# A minibinder for a nuclear transport factor 2 family protein

The target was a nuclear transport factor 2 family protein from Actinomycetes.

Target sequence: MANENVIRSFYKARSDGDTKTLHALLAPDVRWHEPGNEDYSGTHQGRETVLKLLDDLKQATNGTFTLEPTAFLTTDEHVVAKIRWSASRGETHVRGNEIAIYRLTSAKIAEAWFHVDGYDPKALSEVFSLP

Starting binder: SSKIITLEELKEFGADLLKYIKKKTISKEDYEKIKKKFNEFMDELEEKIKNGEKVTAEEFLERFFKIKSNQ

This is the structural model for those sequences.
């Protein structure tokens, strides 16, 4: 399934810090909806804005933010993925789970929604603190 | 083409998608109404699988997205 492969490649690129691949797989007008009440929470509009967000999260974790998709449901327009993720900053470690809902157009991510759980909220805030 | 969803996948994705709905829904009263509808739809699909009928990822997600779009 082409859309599933897009999402698999996207998660590999996120874990690897591969900005060229991330750029190629995001639609120019992508809408990216981060959950919660953190500094990075809310709707991020546009490919360059999403790329900066993902880079900021990767840099905040000193390159340790990694994401492993474990299951997919795929249609012609959507992919729903279950993900296990982890990250560190200094001596603080955090891990958790995510369910991600992606809408794709022309094999690029056009919109994304998330729910994240299974993590220590204090550790999350410490690890993903943005400037 | 549509993947045939297993009973295990249906339950696991269903549980996580319900958590998404709960977090997205501001009102506890509205959440309980949506949860009831979601659980009824989940029971229908689980029964189909238990009876040997095939349920596709497309069928499951189309029903979920109708619930999501009404939020």

All complexes described here were computer models, and every outcome was predicted from them rather than measured.

## The strands around target Leu73 and Lys82

F13A+K19R+A57E+L61A ranked far worse than the starting binder, which served as the first template. The mutant could not be placed reliably. Binder Phe13 in helix 1 and Leu61 in helix 3 had both covered target Leu73 and Val80, so shortening them probably removed important hydrophobic contact.

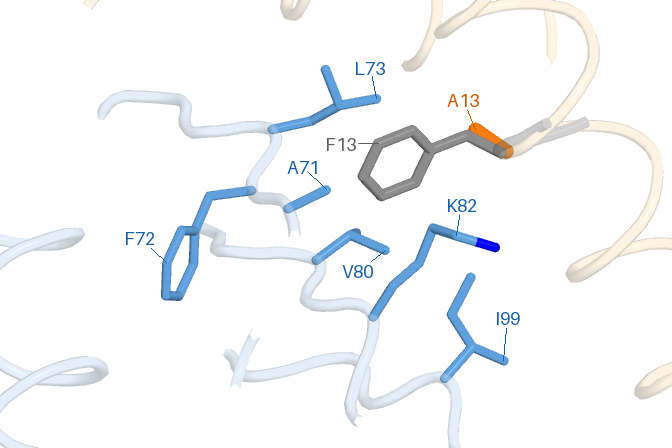
F13A, overlaid on the template's pose near target Leu73, Val80 and Lys82, with the old side chain gray, the new one orange and target residues blue. In every panel, a dashed line is a polar contact in that particular model; only those that persist from model to model count as bonds in the text.

E12D+D16S+E47S+E58V improved predicted binding and became the template. The salt bridge to target Lys82 passed from binder Asp16 to Asp12, while Ser16 hydrogen-bonded to that lysine and stayed against target Ile99. Giving the lysine both partners may have helped, although Val58, which kept the contact with target Thr75, could also have contributed.

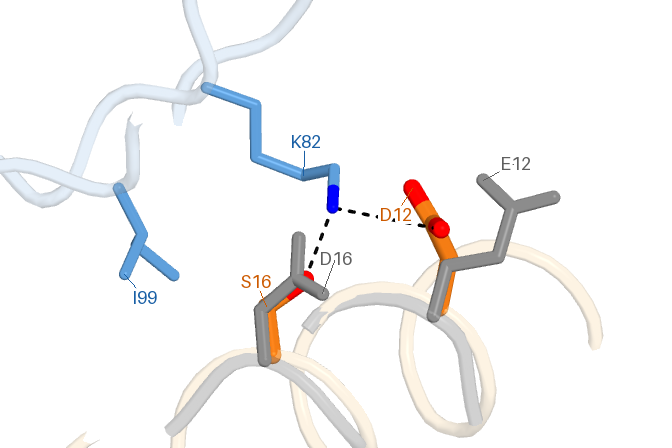
D16S and E12D beside target Lys82 and Ile99.

L61M+F65Y was a far poorer predicted binder than the template. In helix 3, Met61 lost leucine's contact with target Leu73, and Tyr65 lost phenylalanine's with target Ile101. Even these conservative replacements apparently fitted the hydrophobic strands less well.

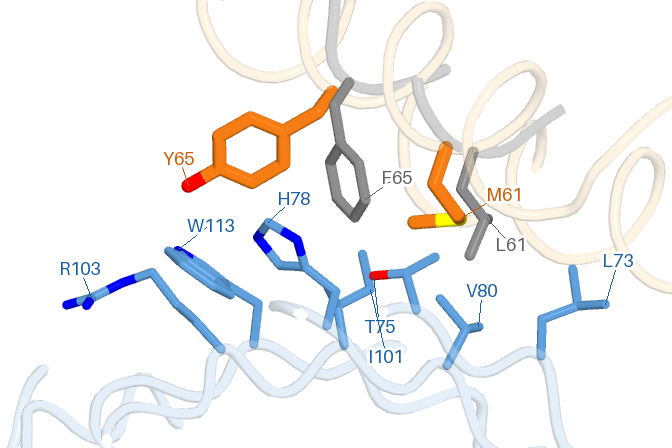
L61M and F65Y among target Leu73, Thr75, His78, Val80 and Ile101.

## The strand from target Trp113 to Asp117

K19L+K68I left predicted binding essentially unchanged, and the template was kept. Leu19 gave up the salt bridge to target Asp117, and Ile68 lost a marginal contact with target Trp113. Neither interaction seemed essential.

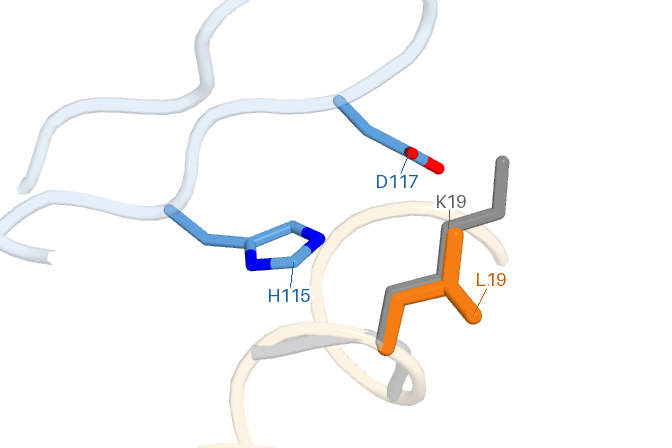
K19L near target His115 and Asp117.

K3Q+D12S+Y20F+F65M was predicted to weaken binding greatly. Binder Phe20 retained tyrosine's contacts, including target Trp113 and His115, while Gln3 gained a hydrogen bond to the backbone of target Thr74. However, Ser12 offered target Lys82 only a hydrogen bond in place of a salt bridge, and Met65 exchanged target His78 for Trp113. Either change may have outweighed the gains.

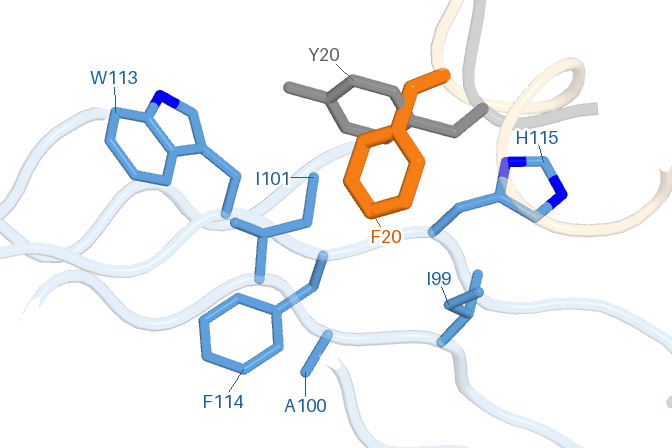
Y20F beside target Ile99, Ile101, Trp113 and His115.

## The hydrophobic center and its rim

With K3R+D12E+A57K+K68V, predicted binding was sharply reduced. The contacts offered little explanation: binder Glu12 still paired with target Lys82, and positions 3 and 68 lost only glancing contacts. Lys57 did put a charged side chain against hydrophobic target Leu73, a possible penalty.

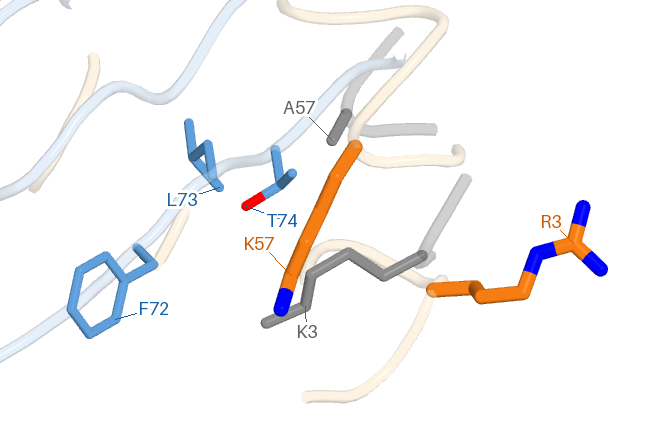
A57K and K3R near target Phe72, Leu73 and Thr74.

The I5Y+F13H+F64N+F65S mutant was far less likely to bind, by the model, and its position on the target was uncertain. Binder Phe13 had spanned target Ala71 to Leu73, Val80 and Lys82, while Phe64 and Phe65 had covered target Ile101. More polar replacements presumably suited this largely nonpolar surface poorly.

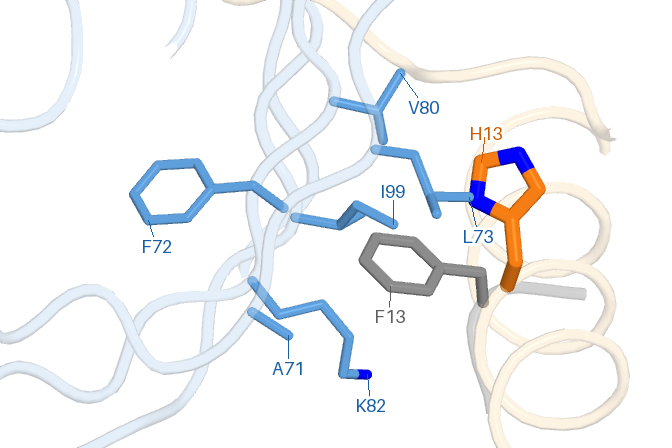
F13H, overlaid on the template's pose near target Phe72, Leu73 and Val80.

S16G+N39F ranked far below the template. Binder Gly16 lost both the hydrogen bond to target Lys82 and the contact with Ile99, and glycine may also have destabilized helix 1. Position 39 in helix 2 stayed off the interface, though an effect on the fold remained possible.

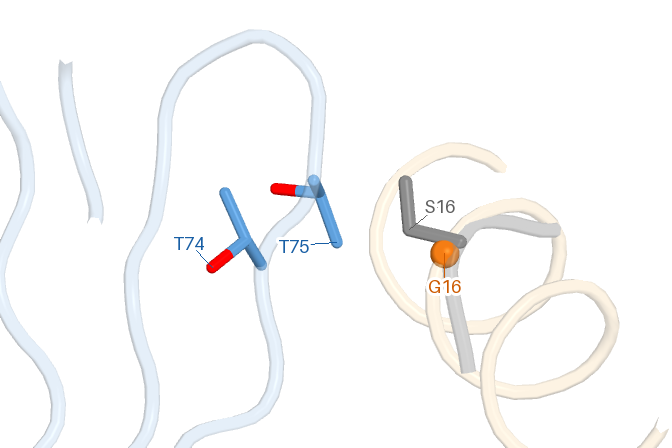
S16G near target Thr74 and Thr75, with the template overlaid on the mutant's pose.

F13M+F65W greatly reduced predicted binding, and no dependable complex emerged. Both replacements were hydrophobic, which suggested that shape mattered too. Methionine lacked the flat ring of binder Phe13, and tryptophan may have been too bulky beside target His78 and Ile101.

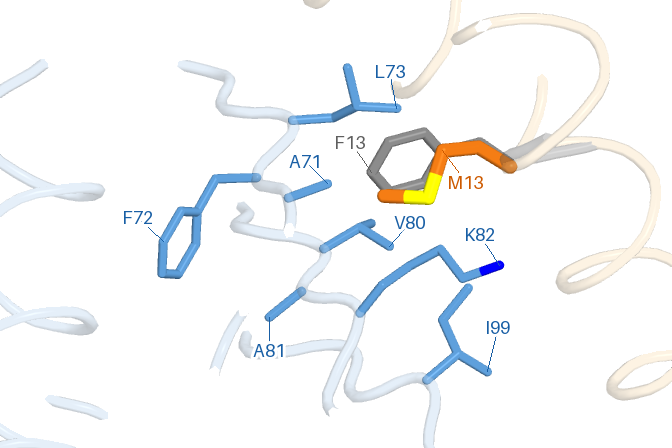
F13M near target Phe72, Leu73, Val80 and Lys82.

## Around target Ile101, Trp113 and His115

K24L+K68R was a better predicted binder and became the template. Binder Arg68 rested against target Trp113, which lysine had only grazed, while Tyr20 lost contact with target Phe114. Arginine's flat guanidinium group suits aromatic rings, but the gain could also have come indirectly from Leu24, in a loop without stable target contact.

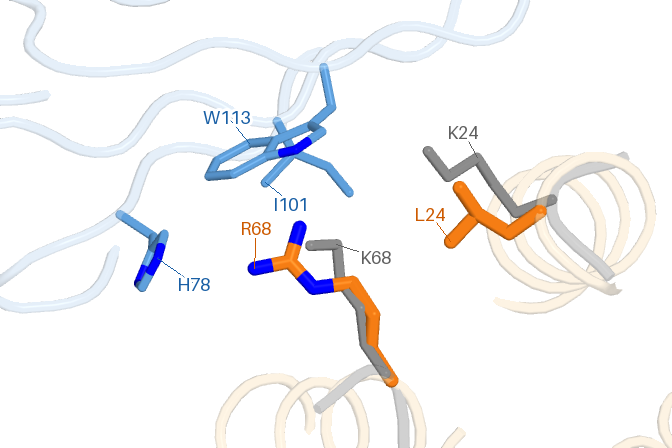
K68R and K24L, with target His78, Ile101 and Trp113.

A57P+F64D ranked much worse and gave no trustworthy binding geometry. Asp64 put a charge where binder Phe64 had met target Ile101, and burying a carboxylate there would probably be costly. Pro57 might also have altered helix 3 beside target Leu73.

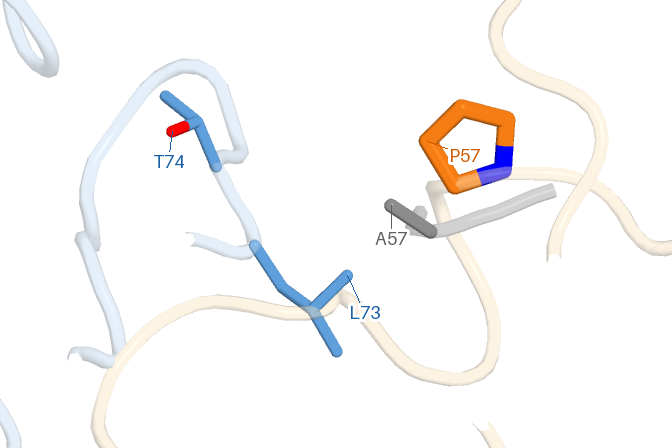
A57P, overlaid on the template's pose near target Leu73 and Thr74.

I4V+K23S+F41L+E62D was predicted to strengthen binding and was adopted as the template. Binder Ser23 kept lysine's contact with target His115, Asp62 brushed target Thr75, and Ile5 loosened its contact with target Leu73. Val4 and Leu41 lay outside the interface. These small shifts did not explain the gain.

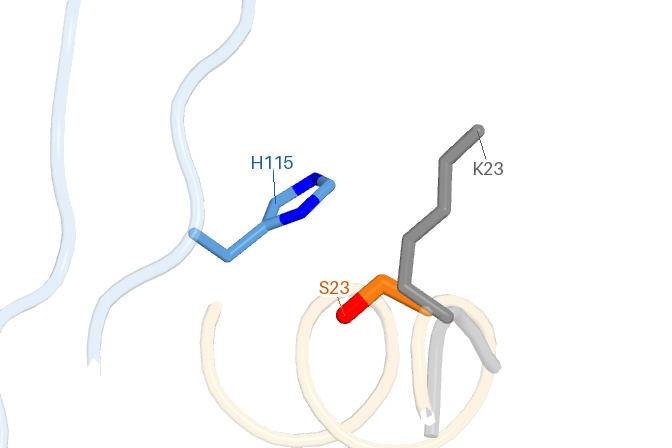
K23S beside target His115.

## The contact faces of binder helices 1 and 3

K19F+L61Q made a far poorer predicted binder. Gln61 hydrogen-bonded to target Thr75 and the Leu73 backbone but gave up leucine's packing against Leu73 and Val80. Phe19 lost the salt bridge to target Asp117. Since that loss had been tolerated earlier, the missing hydrophobic contact at binder position 61 was the likelier cause.

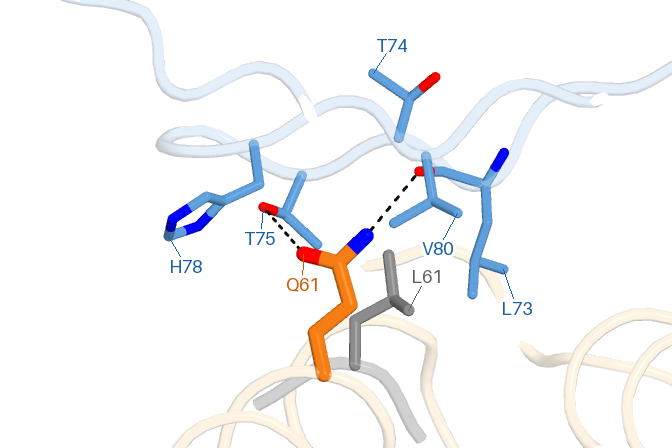
L61Q among target Leu73, Thr75 and Val80.

For I5T+F64Y, predicted binding was much reduced. Binder loop residue 5 only skimmed target Leu73 before and after, whereas Tyr64 nearly lost the contact that phenylalanine had made with target Ile101. The added hydroxyl may have been hard to accommodate at this nonpolar site.

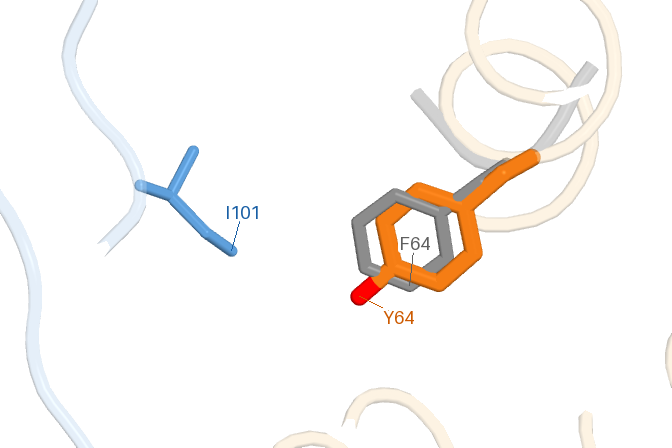
F64Y beside target Ile101.

K37D+D62N+R68L+Q71N ranked about level with the template and was not retained. Binder Leu68 no longer reached target Trp113, and Leu17 lost contact with target Ile101, while the other mutated positions had little or no target contact. The Arg68 interaction therefore appeared dispensable in this setting.

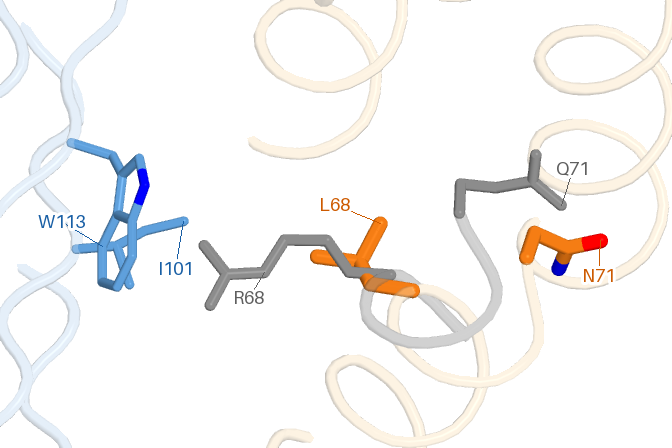
R68L and Q71N, with target Ile101 and Trp113.

By the model, F13L+L17V+F64H+F65W was much less likely to bind, and its placement was unresolved. Leu13 and Val17 shrank helix 1 side chains that had covered target Leu73, Val80, Ile99 and Ile101, while His64 and Trp65 changed the polarity and size of the helix 3 rings. Together they probably spoiled the hydrophobic fit.

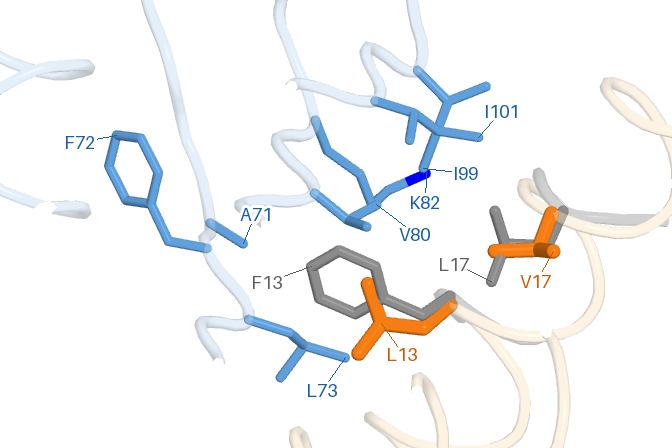
F13L and L17V, overlaid on the template's pose near target Leu73, Val80, Ile99 and Ile101.

## The binder's termini and helix 1

Predicted binding was about the same with S69D+Q71N, so the template stood. Neither C-terminal position engaged the target steadily before or after mutation, consistent with the neutral result.

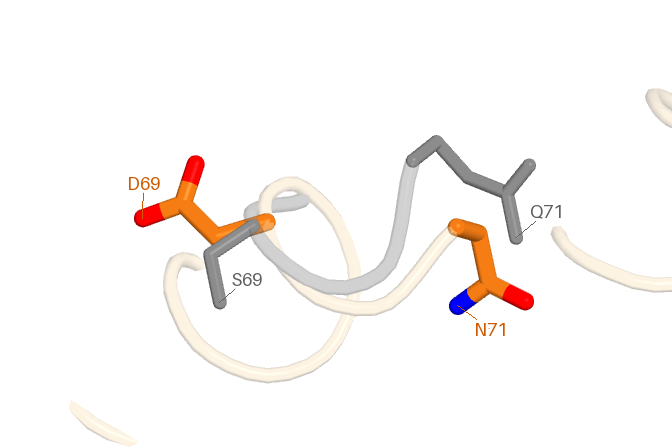
S69D and Q71N, with no target residue near enough to be shown.

I5A+L17Q+K19Y+F60L ranked far worse, leaving the template in place, and the model settled on no reliable arrangement. Binder Leu17 had lain against target Ile99 and Ile101, Phe60 had touched target Leu73, and Lys19 had paired with target Asp117. A polar Gln17 and a smaller Leu60 plausibly weakened the hydrophobic face on both helices.

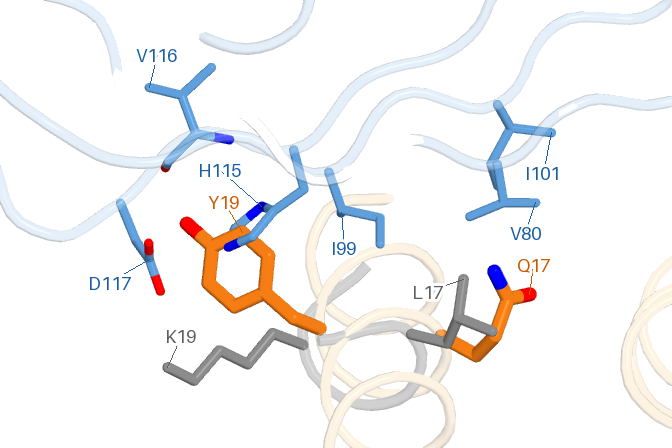
L17Q and K19Y, overlaid on the template's pose near target Ile99, Ile101, His115 and Asp117.

## The interface as a whole

The best design combined E12D+D16S+E47S+E58V, K24L+K68R and I4V+K23S+F41L+E62D. It ranked far better than the starting binder, and its interface was modeled with confidence.

Final binder: SSKVITLEELKDFGASLLKYIKSLTISKEDYEKIKKKFNELMDELESKIKNGEKVTAVEFLDRFFKIRSNQ

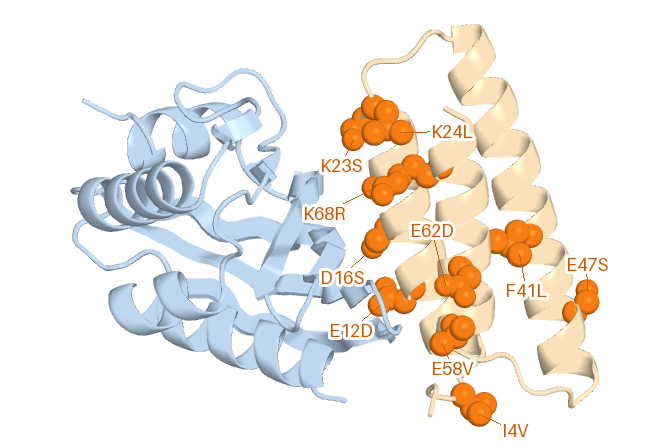
The final complex, with the target pale blue, the binder pale orange and side chains that differ from the start shown as orange spheres.

The predictions favored a closely fitted hydrophobic face over target Leu73, Val80, Ile99 and Ile101. The binder supplied it with phenylalanines at 13, 60, 64 and 65, leucines at 17 and 61, a small Ala57, and an aromatic Tyr20 reaching toward target Trp113 and His115. At the rim, the preferred designs met target Lys82 with Asp12 and Ser16, and placed Val58, Ser23 and Arg68 against target Thr75, His115 and Trp113, respectively. Binder positions 19 and 68 tolerated some substitution.

The predictions disfavored mutants that shrank, reshaped or added polarity to the hydrophobic face, even when new hydrogen bonds formed, as well as those that removed the salt bridge or the Ser16 hydrogen bond to target Lys82. Because every mutant carried several mutations, these preferences were inferred from combinations and were not established for single residues.